The target is a DUF3077 domain-containing protein from Sphingomonadaceae, possibly a single domain of it: MMDLNDEQYHRLQHAIALTRESLAIAAELGDDLSAFQLKHALHSLHYISELARLIHQKCPEGLAGVA

The starting binder is an antibody Fv, with a heavy and a light variable domain: VH: QVQLQESGPGLVKPSETLSLTCTVSGGSVSSIGSYNGWIRQPPGKGLEWIGSIFFSGSTYYNPSLKSRVTISVDTSKNQFSLKMNSMTAADTAVYYCARGEVGPTENGGFLFTPDGGYWGQGTLVTVSS VL: QSALTQPPSVSGAPGQRVAISCTGSSADIGDEDFVHWYQQLPRTAPKLLIYGDSERPSGVPDRFSGSQSGTSASLVITGLQPEDEADYFCQSSSFSRGLRVFGTGTKVTVL

Predicted structure:
Amino acid sequence: MMDLNDEQYHRLQHAIALTRESLAIAAELGDDLSAFQLKHALHSLHYISELARLIHQKCPEGLAGVA
Amino acid sequence: QVQLQESGPGLVKPSETLSLTCTVSGGSVSSIGSYNGWIRQPPGKGLEWIGSIFFSGSTYYNPSLKSRVTISVDTSKNQFSLKMNSMTAADTAVYYCARGEVGPTENGGFLFTPDGGYWGQGTLVTVSS
Amino acid sequence: QSALTQPPSVSGAPGQRVAISCTGSSADIGDEDFVHWYQQLPRTAPKLLIYGDSERPSGVPDRFSGSQSGTSASLVITGLQPEDEADYFCQSSSFSRGLRVFGTGTKVTVL
């Protein structure tokens, strides 16, 4: 999961952007339940993004090259 | 159980650089999902976030302090540090190291605690000639 | 970076309910932000009281509760007790932006 190629990393950033937009809409509509769940999803995706960044820094070719 | 302990000088001369270190015990300074940072409190006043360093190595700083602050990690000593340049009397404060954690829970949820989930005891830094 | 606005003080008799507001601009406290609350007893380090808007750490009694709506958050203390006399700070934080903003602090007095 944490070993992402460039295309997968780009798709993750796109998913983050879509989730952020969905959160803004839910908040605008006053849908507190959806806003709460989307806020958690957004932060979960950022966690995965940070983990992918760490793996890339330590192993640029991904986990396939990790001892 | 994670514990934090600040160390460093209690007195700094104006224009000099403050250097503080926080030693982490009961856990790793760089464990996945951890982030560590510094918060200060001038005597009798409120709390001010200085900056944080994430487990990925990403750093984030209070925009008002960013030009003179550096936070770093030494994994071999299980420590993280604060350097703050160009100290003035306005920087006199109690300085706290603090740590937060983020990641999945046992029941499939997701936890995000703030940098202030764990606090050091604080160390008073006085800026005086 | 501006601070979140809190009332300077609130007070109540033992057993009563008090509420502390925490407000700011959408840039400082908004849709993506979690709000956390800290209790600070005199001459001690702050202690985490509420995190993630409404979650209580182990050991924090259920008479403390938190909520967020829009650019506002609230800490409510029911069944006010003498040991609740302390300073209370809110904090907004966003993992995605990495920013943290503290509130100005509220002194709770138990009458």

The site is helical. Target Tyr47, Leu51 and Leu54 offer a hydrophobic surface to the heavy chain, with Glu50 and Arg53 alongside. The light chain meets target Arg20, Leu23, Ala27 and Lys39, and both chains touch target His43. Binder residues are labelled heavy or light and numbered sequentially along each chain, not by an antibody numbering scheme.

None of these binders has been made or assayed, and every structure and effect on binding is a prediction. Each step alters the parent, meaning the best design so far.

Step 1 makes the substitution light F95S in CDR-L3, and the variant is a poorer predicted binder. Light Phe95 lies against target His43, His46, Tyr47 and Glu50, and also makes a backbone-mediated hydrogen bond to His43. Serine only grazes the histidines. A new hydrogen bond from heavy Tyr60 to target Glu50 apparently cannot make up for the missing ring.

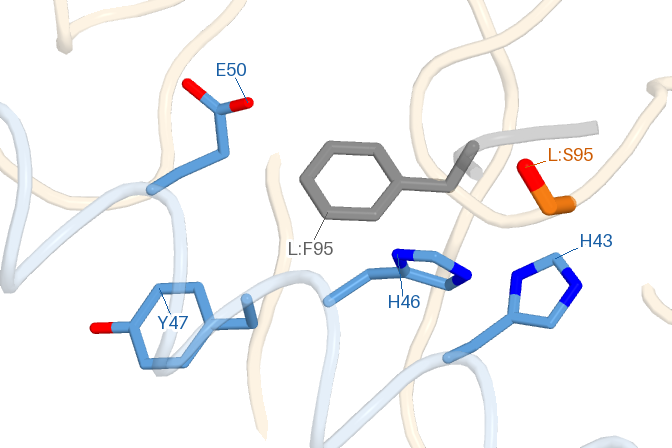
Light F95S beside target His43, His46, Tyr47 and Glu50, with the old side chain gray, the new one orange and target residues blue. Only one of the repeated predictions is pictured each time, with dashes for its possible hydrogen bonds; some don't hold up in repeat predictions, and the text doesn't count them.

Step 2 combines heavy S56I with light F34A, giving a much poorer predicted binder. In the parent, heavy Ser56 hydrogen-bonds to target Glu50, and light Phe34 rests on target Lys39, His40 and His43. Isoleucine has no hydroxyl and alanine no ring, so either could be responsible. The variant cannot be placed reliably on the target.

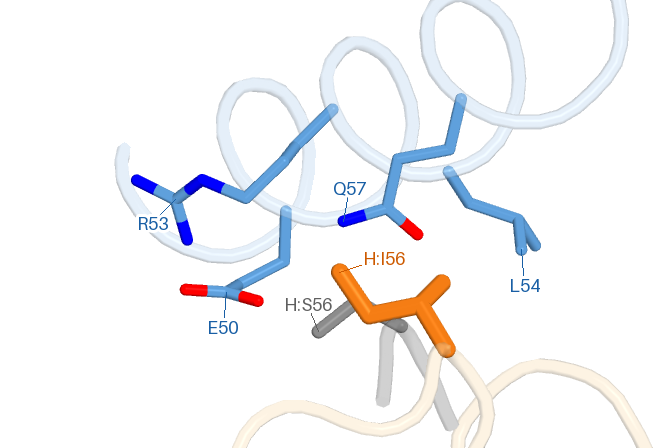
Heavy S56I, overlaid on the parent's pose, near target Glu50, Arg53, Leu54 and Gln57.

In step 3, heavy F110H and light D53Y together make a far poorer predicted binder. Heavy Phe110, in CDR-H3, covers target His43, Ser44 and Tyr47, while light Asp53, in CDR-L2, forms a salt bridge with target Lys39. The substitutions make the ring more polar and remove the charge, but with no dependable model of the complex their effects cannot be separated.

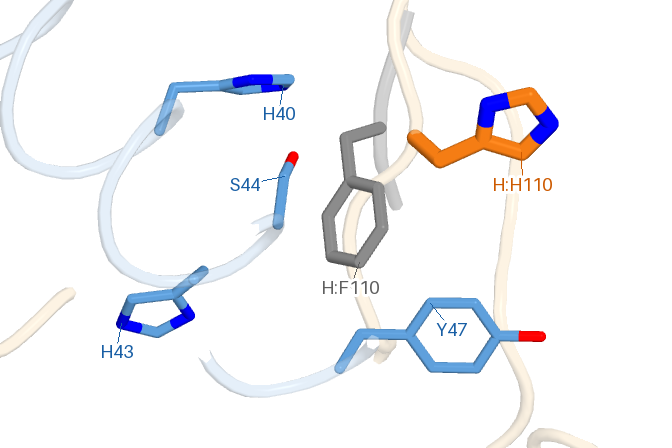
Heavy F110H with target His40, His43, Ser44 and Tyr47.

Step 4 tries light E32I in CDR-L1. The result is a much poorer predicted binder. Light Glu32 forms a salt bridge with target Arg20 and lies along target Leu42. Isoleucine might suit the leucine, but it cannot pair with arginine. No convincing pose emerges, and the lost charge is a plausible cause.

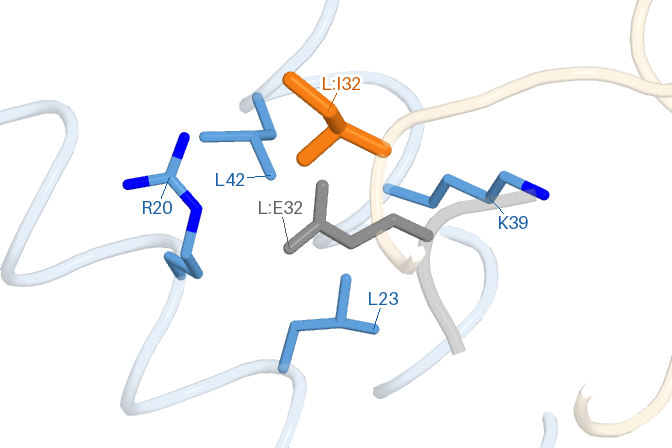
Light E32I among target Arg20, Leu23, Lys39 and Leu42.

Step 5, heavy W in place of isoleucine in CDR-H1 (I32W), yields a poorer predicted binder. Heavy Ile32 touches both target Tyr47 and Leu51, whereas tryptophan keeps only Leu51. Heavy Phe112 now reaches target Tyr47 and heavy Tyr60 bonds to target Glu50, but heavy Phe110 leaves target Ser44 and the light chain loses its backbone-mediated bonds to target His43. The bulky indole seems to shift the whole fit.

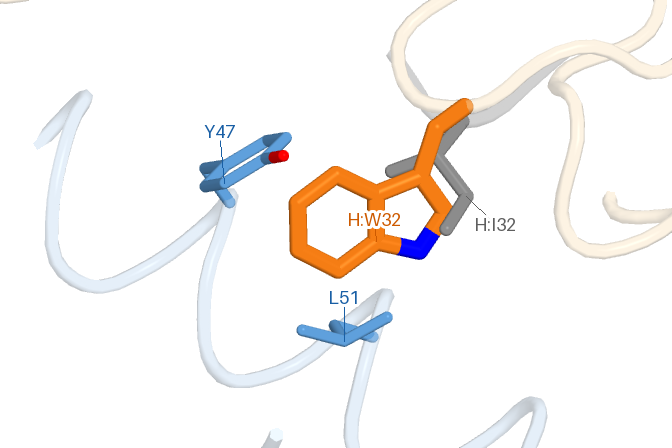
Heavy I32W next to target Tyr47 and Leu51.

Step 6 pairs light F34H with light D53Q, and this is a far poorer predicted binder. Both parent residues engage target Lys39, the ring by packing and the carboxylate by charge. Histidine is less hydrophobic and glutamine is neutral, so both interactions may weaken at once. The pose is too uncertain to show which matters more.

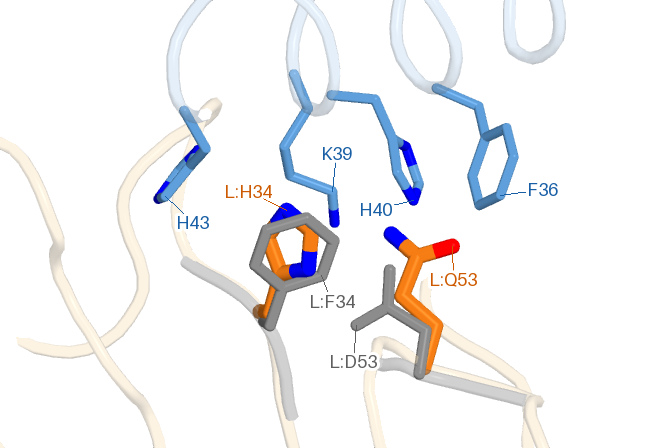
Light F34H and D53Q, overlaid on the parent's pose, with target Phe36, Lys39, His40 and His43.

Step 7 adds a hydroxyl in CDR-H2 through heavy F55Y, producing a poorer predicted binder. Heavy Phe55 spans target Tyr47, Glu50, Leu51 and Leu54. Tyrosine gains hydrogen bonds to the target backbone at Tyr47 and Leu51 but gives up Leu54, and the light chain's backbone-mediated bonds to target His43 again disappear. Helical backbone groups are largely satisfied already, so the new bonds may repay little of the cost of burying a hydroxyl.

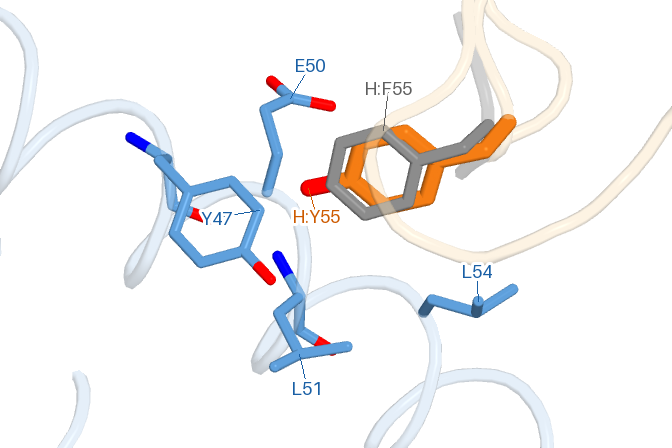
Heavy F55Y against target Tyr47, Glu50, Leu51 and Leu54.

With heavy S58Y, also in CDR-H2, step 8 gives a poorer predicted binder. Heavy Ser58 hydrogen-bonds to target Glu50 and Arg53. Tyrosine merely leans on Arg53, which suggests that packing here does not replace a polar link to the charged pair.

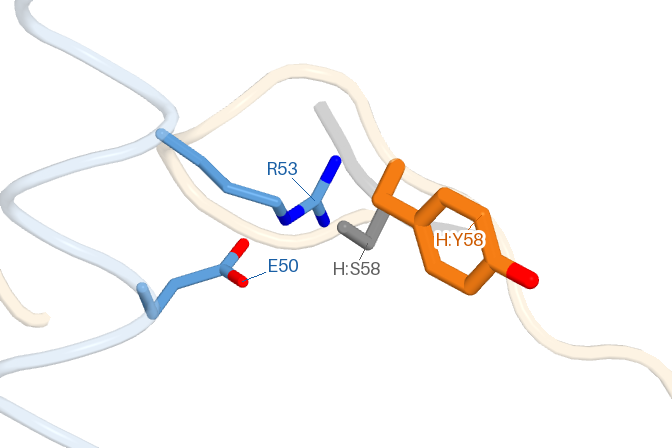
Heavy S58Y beside target Glu50 and Arg53.

Step 9 substitutes light F95K, and the variant is a much poorer predicted binder. No trustworthy pose shows what becomes of the ring's contacts with target His43, His46 and Tyr47. Like serine, lysine lacks a flat aromatic face, and it may fare worse because it also brings a charge into a partly buried position.

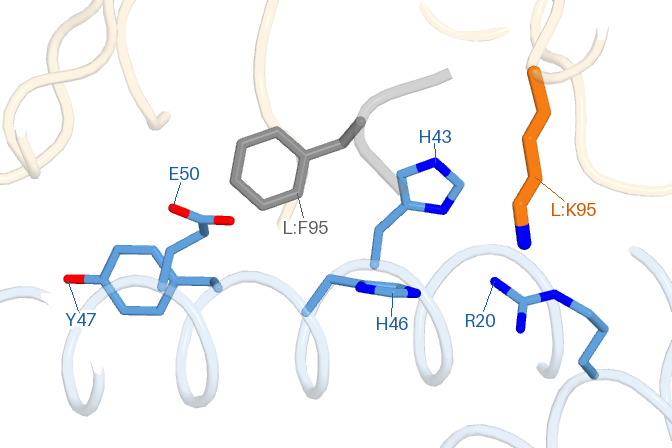
Light F95K, overlaid on the parent's pose, with target Arg20, His43, His46, Tyr47 and Glu50.

Step 10 introduces heavy F110G, making a poorer predicted binder. Glycine retains none of the ring's steady packing on target His43, Ser44 and Tyr47. The light chain also loses contact between its Asp31 and target Leu23, along with its backbone-mediated bonds to target His43. Heavy Phe110 therefore appears to help seat both chains.

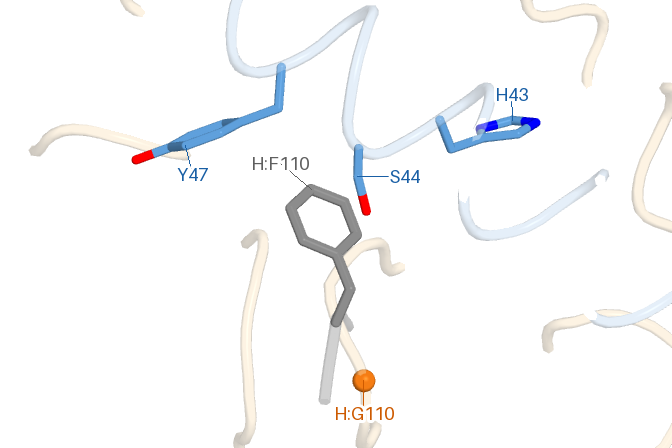
Heavy F110G near target His43, Ser44 and Tyr47.

Step 11 combines heavy S58R with heavy V102E, and the variant is a better predicted binder. Heavy Arg58 trades serine's hydrogen bonds for a salt bridge with target Glu50, although it lies close to the like charge of target Arg53. In CDR-H3, heavy Glu102 keeps valine's packing on target Tyr47 and adds a hydrogen bond to target His43. Either substitution, or both, may supply the gain.

Meanwhile light Phe95 exchanges target Tyr47 for Leu42, and the light chain's backbone-mediated bonds to target His43 vanish, so those bonds seem dispensable. This variant becomes the parent.

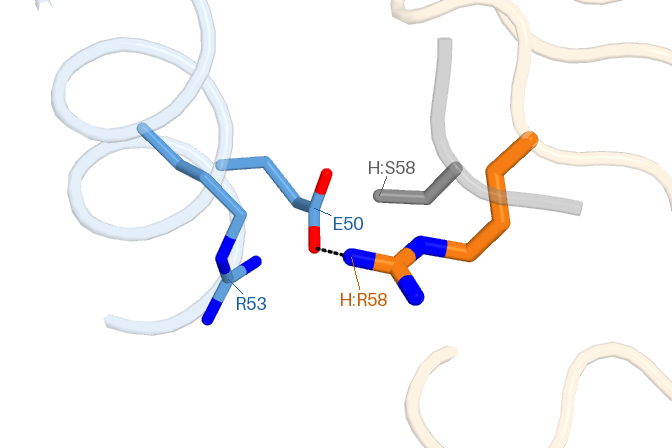
Heavy S58R with target Glu50 and Arg53.

In step 12, light E32Y with light S96N gives a poorer predicted binder. Light Tyr32 still lies on target Arg20 and Leu42, but lacks glutamate's salt bridge and its contact with target Leu23. Light Asn96 meets target His46 more fully than serine does. Hydrogen bonds from heavy Ser56 to target Glu50 and from light Gln68 to target Lys39 are lost. The outcome fits a need for the Arg20 salt bridge, though the pairing prevents a firm assignment.

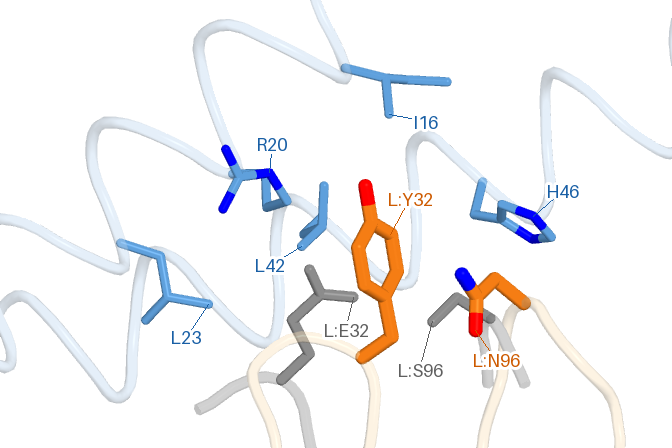
Light E32Y and S96N with target Ile16, Arg20, Leu23, Leu42 and His46.

Step 13 makes heavy G103S in CDR-H3, and a poorer predicted binder results. Glycine and serine both just brush target Tyr47, so the contacts offer no explanation. The loop may need a backbone conformation that glycine adopts more easily.

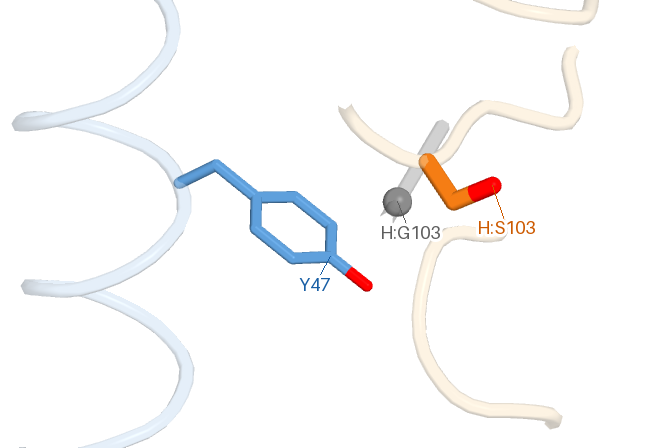
Heavy G103S near target Tyr47.

Step 14 joins heavy G33L, in CDR-H1, to heavy G103N. The variant is a far poorer predicted binder. Both glycines sit at the fringe of target Tyr47, and larger residues could crowd it or reshape the loops. Without a reliable pose, this remains conjecture.

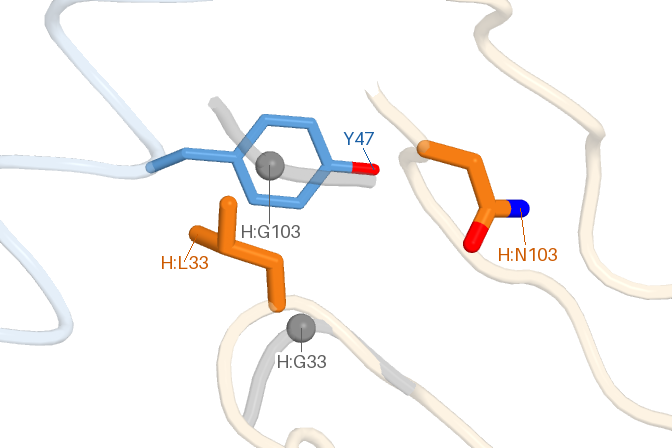
Heavy G33L and G103N around target Tyr47.

Step 15 tries light D31P in CDR-L1, which makes a better predicted binder. In the parent, light Asp31 only skims target Leu23, Ala24, Ala27 and Lys39. Proline settles against Leu23 and Ala27. Its nonpolar ring probably suits this hydrophobic patch better than a carboxylate does, and it may also stiffen the loop. The substitution is carried into the parent.

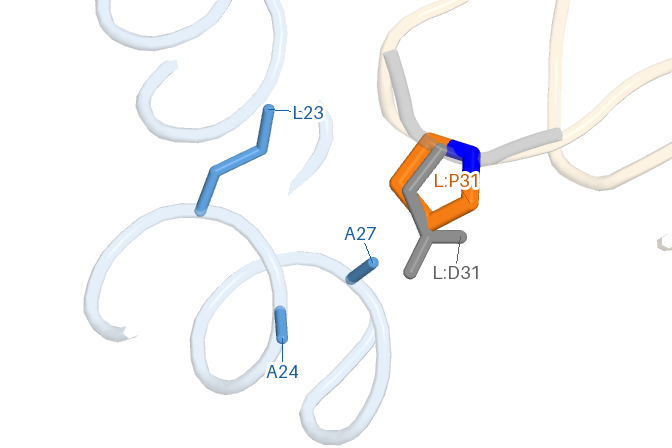
Light D31P against target Leu23, Ala24 and Ala27.

Step 16 couples heavy E102T with light D53L, yielding a much poorer predicted binder. Heavy Thr102 preserves both the hydrogen bond to target His43 and the packing on target Tyr47. Light Leu53 touches target Phe36 in place of the salt bridge with target Lys39, and light Pro31, Glu32 and Phe34 lose their contacts with target Ala27, Leu23 and His43, respectively. This points toward the loss of light Asp53, although that residue is never changed alone.

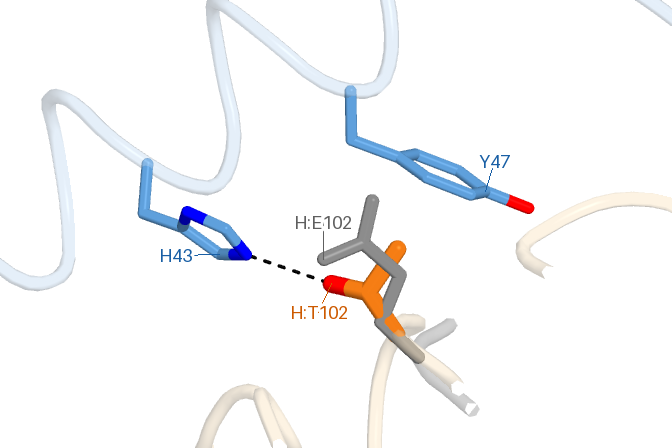
Heavy E102T beside target His43 and Tyr47.

The best design overall carries heavy S58R, heavy V102E and light D31P: VH: QVQLQESGPGLVKPSETLSLTCTVSGGSVSSIGSYNGWIRQPPGKGLEWIGSIFFSGRTYYNPSLKSRVTISVDTSKNQFSLKMNSMTAADTAVYYCARGEEGPTENGGFLFTPDGGYWGQGTLVTVSS VL: QSALTQPPSVSGAPGQRVAISCTGSSADIGPEDFVHWYQQLPRTAPKLLIYGDSERPSGVPDRFSGSQSGTSASLVITGLQPEDEADYFCQSSSFSRGLRVFGTGTKVTVL

It is a far better predicted binder than the starting Fv, and its modelled interface is of moderate confidence.

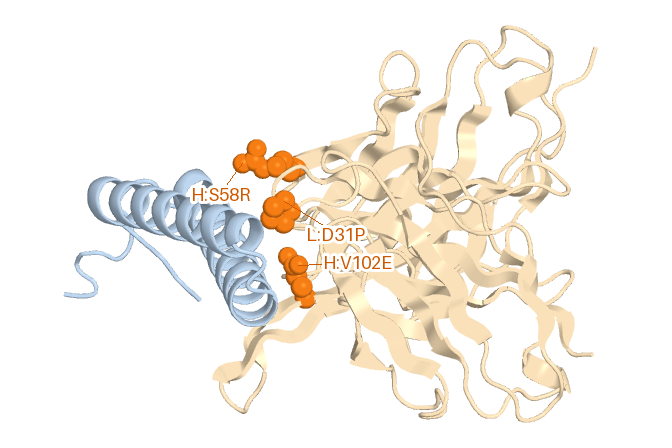
The final complex, with the target pale blue, the binder pale orange and the side chains that differ from the start as orange spheres.

The predictions favor a hydrophobic core with matched charges around it. Heavy Ile32, Phe55 and Phe110 cover the surface around target Tyr47, and light Phe95 lies on target His43 and His46. Light Phe34 packs beside them, though its evidence comes only from paired substitutions. Target Leu23 and Ala27 favor a compact nonpolar partner such as light Pro31.

Among the polar positions, the predictions favor acids at light 32 and 53, facing target Arg20 and Lys39. They also favor heavy Arg58 and Glu102 as a pair, reaching target Glu50 and His43, with heavy Ser56 retained beside Glu50. The changes to avoid are removing those salt bridges, replacing the phenylalanines with smaller or more polar residues, enlarging heavy Ile32 to tryptophan, and adding a side chain at heavy Gly103.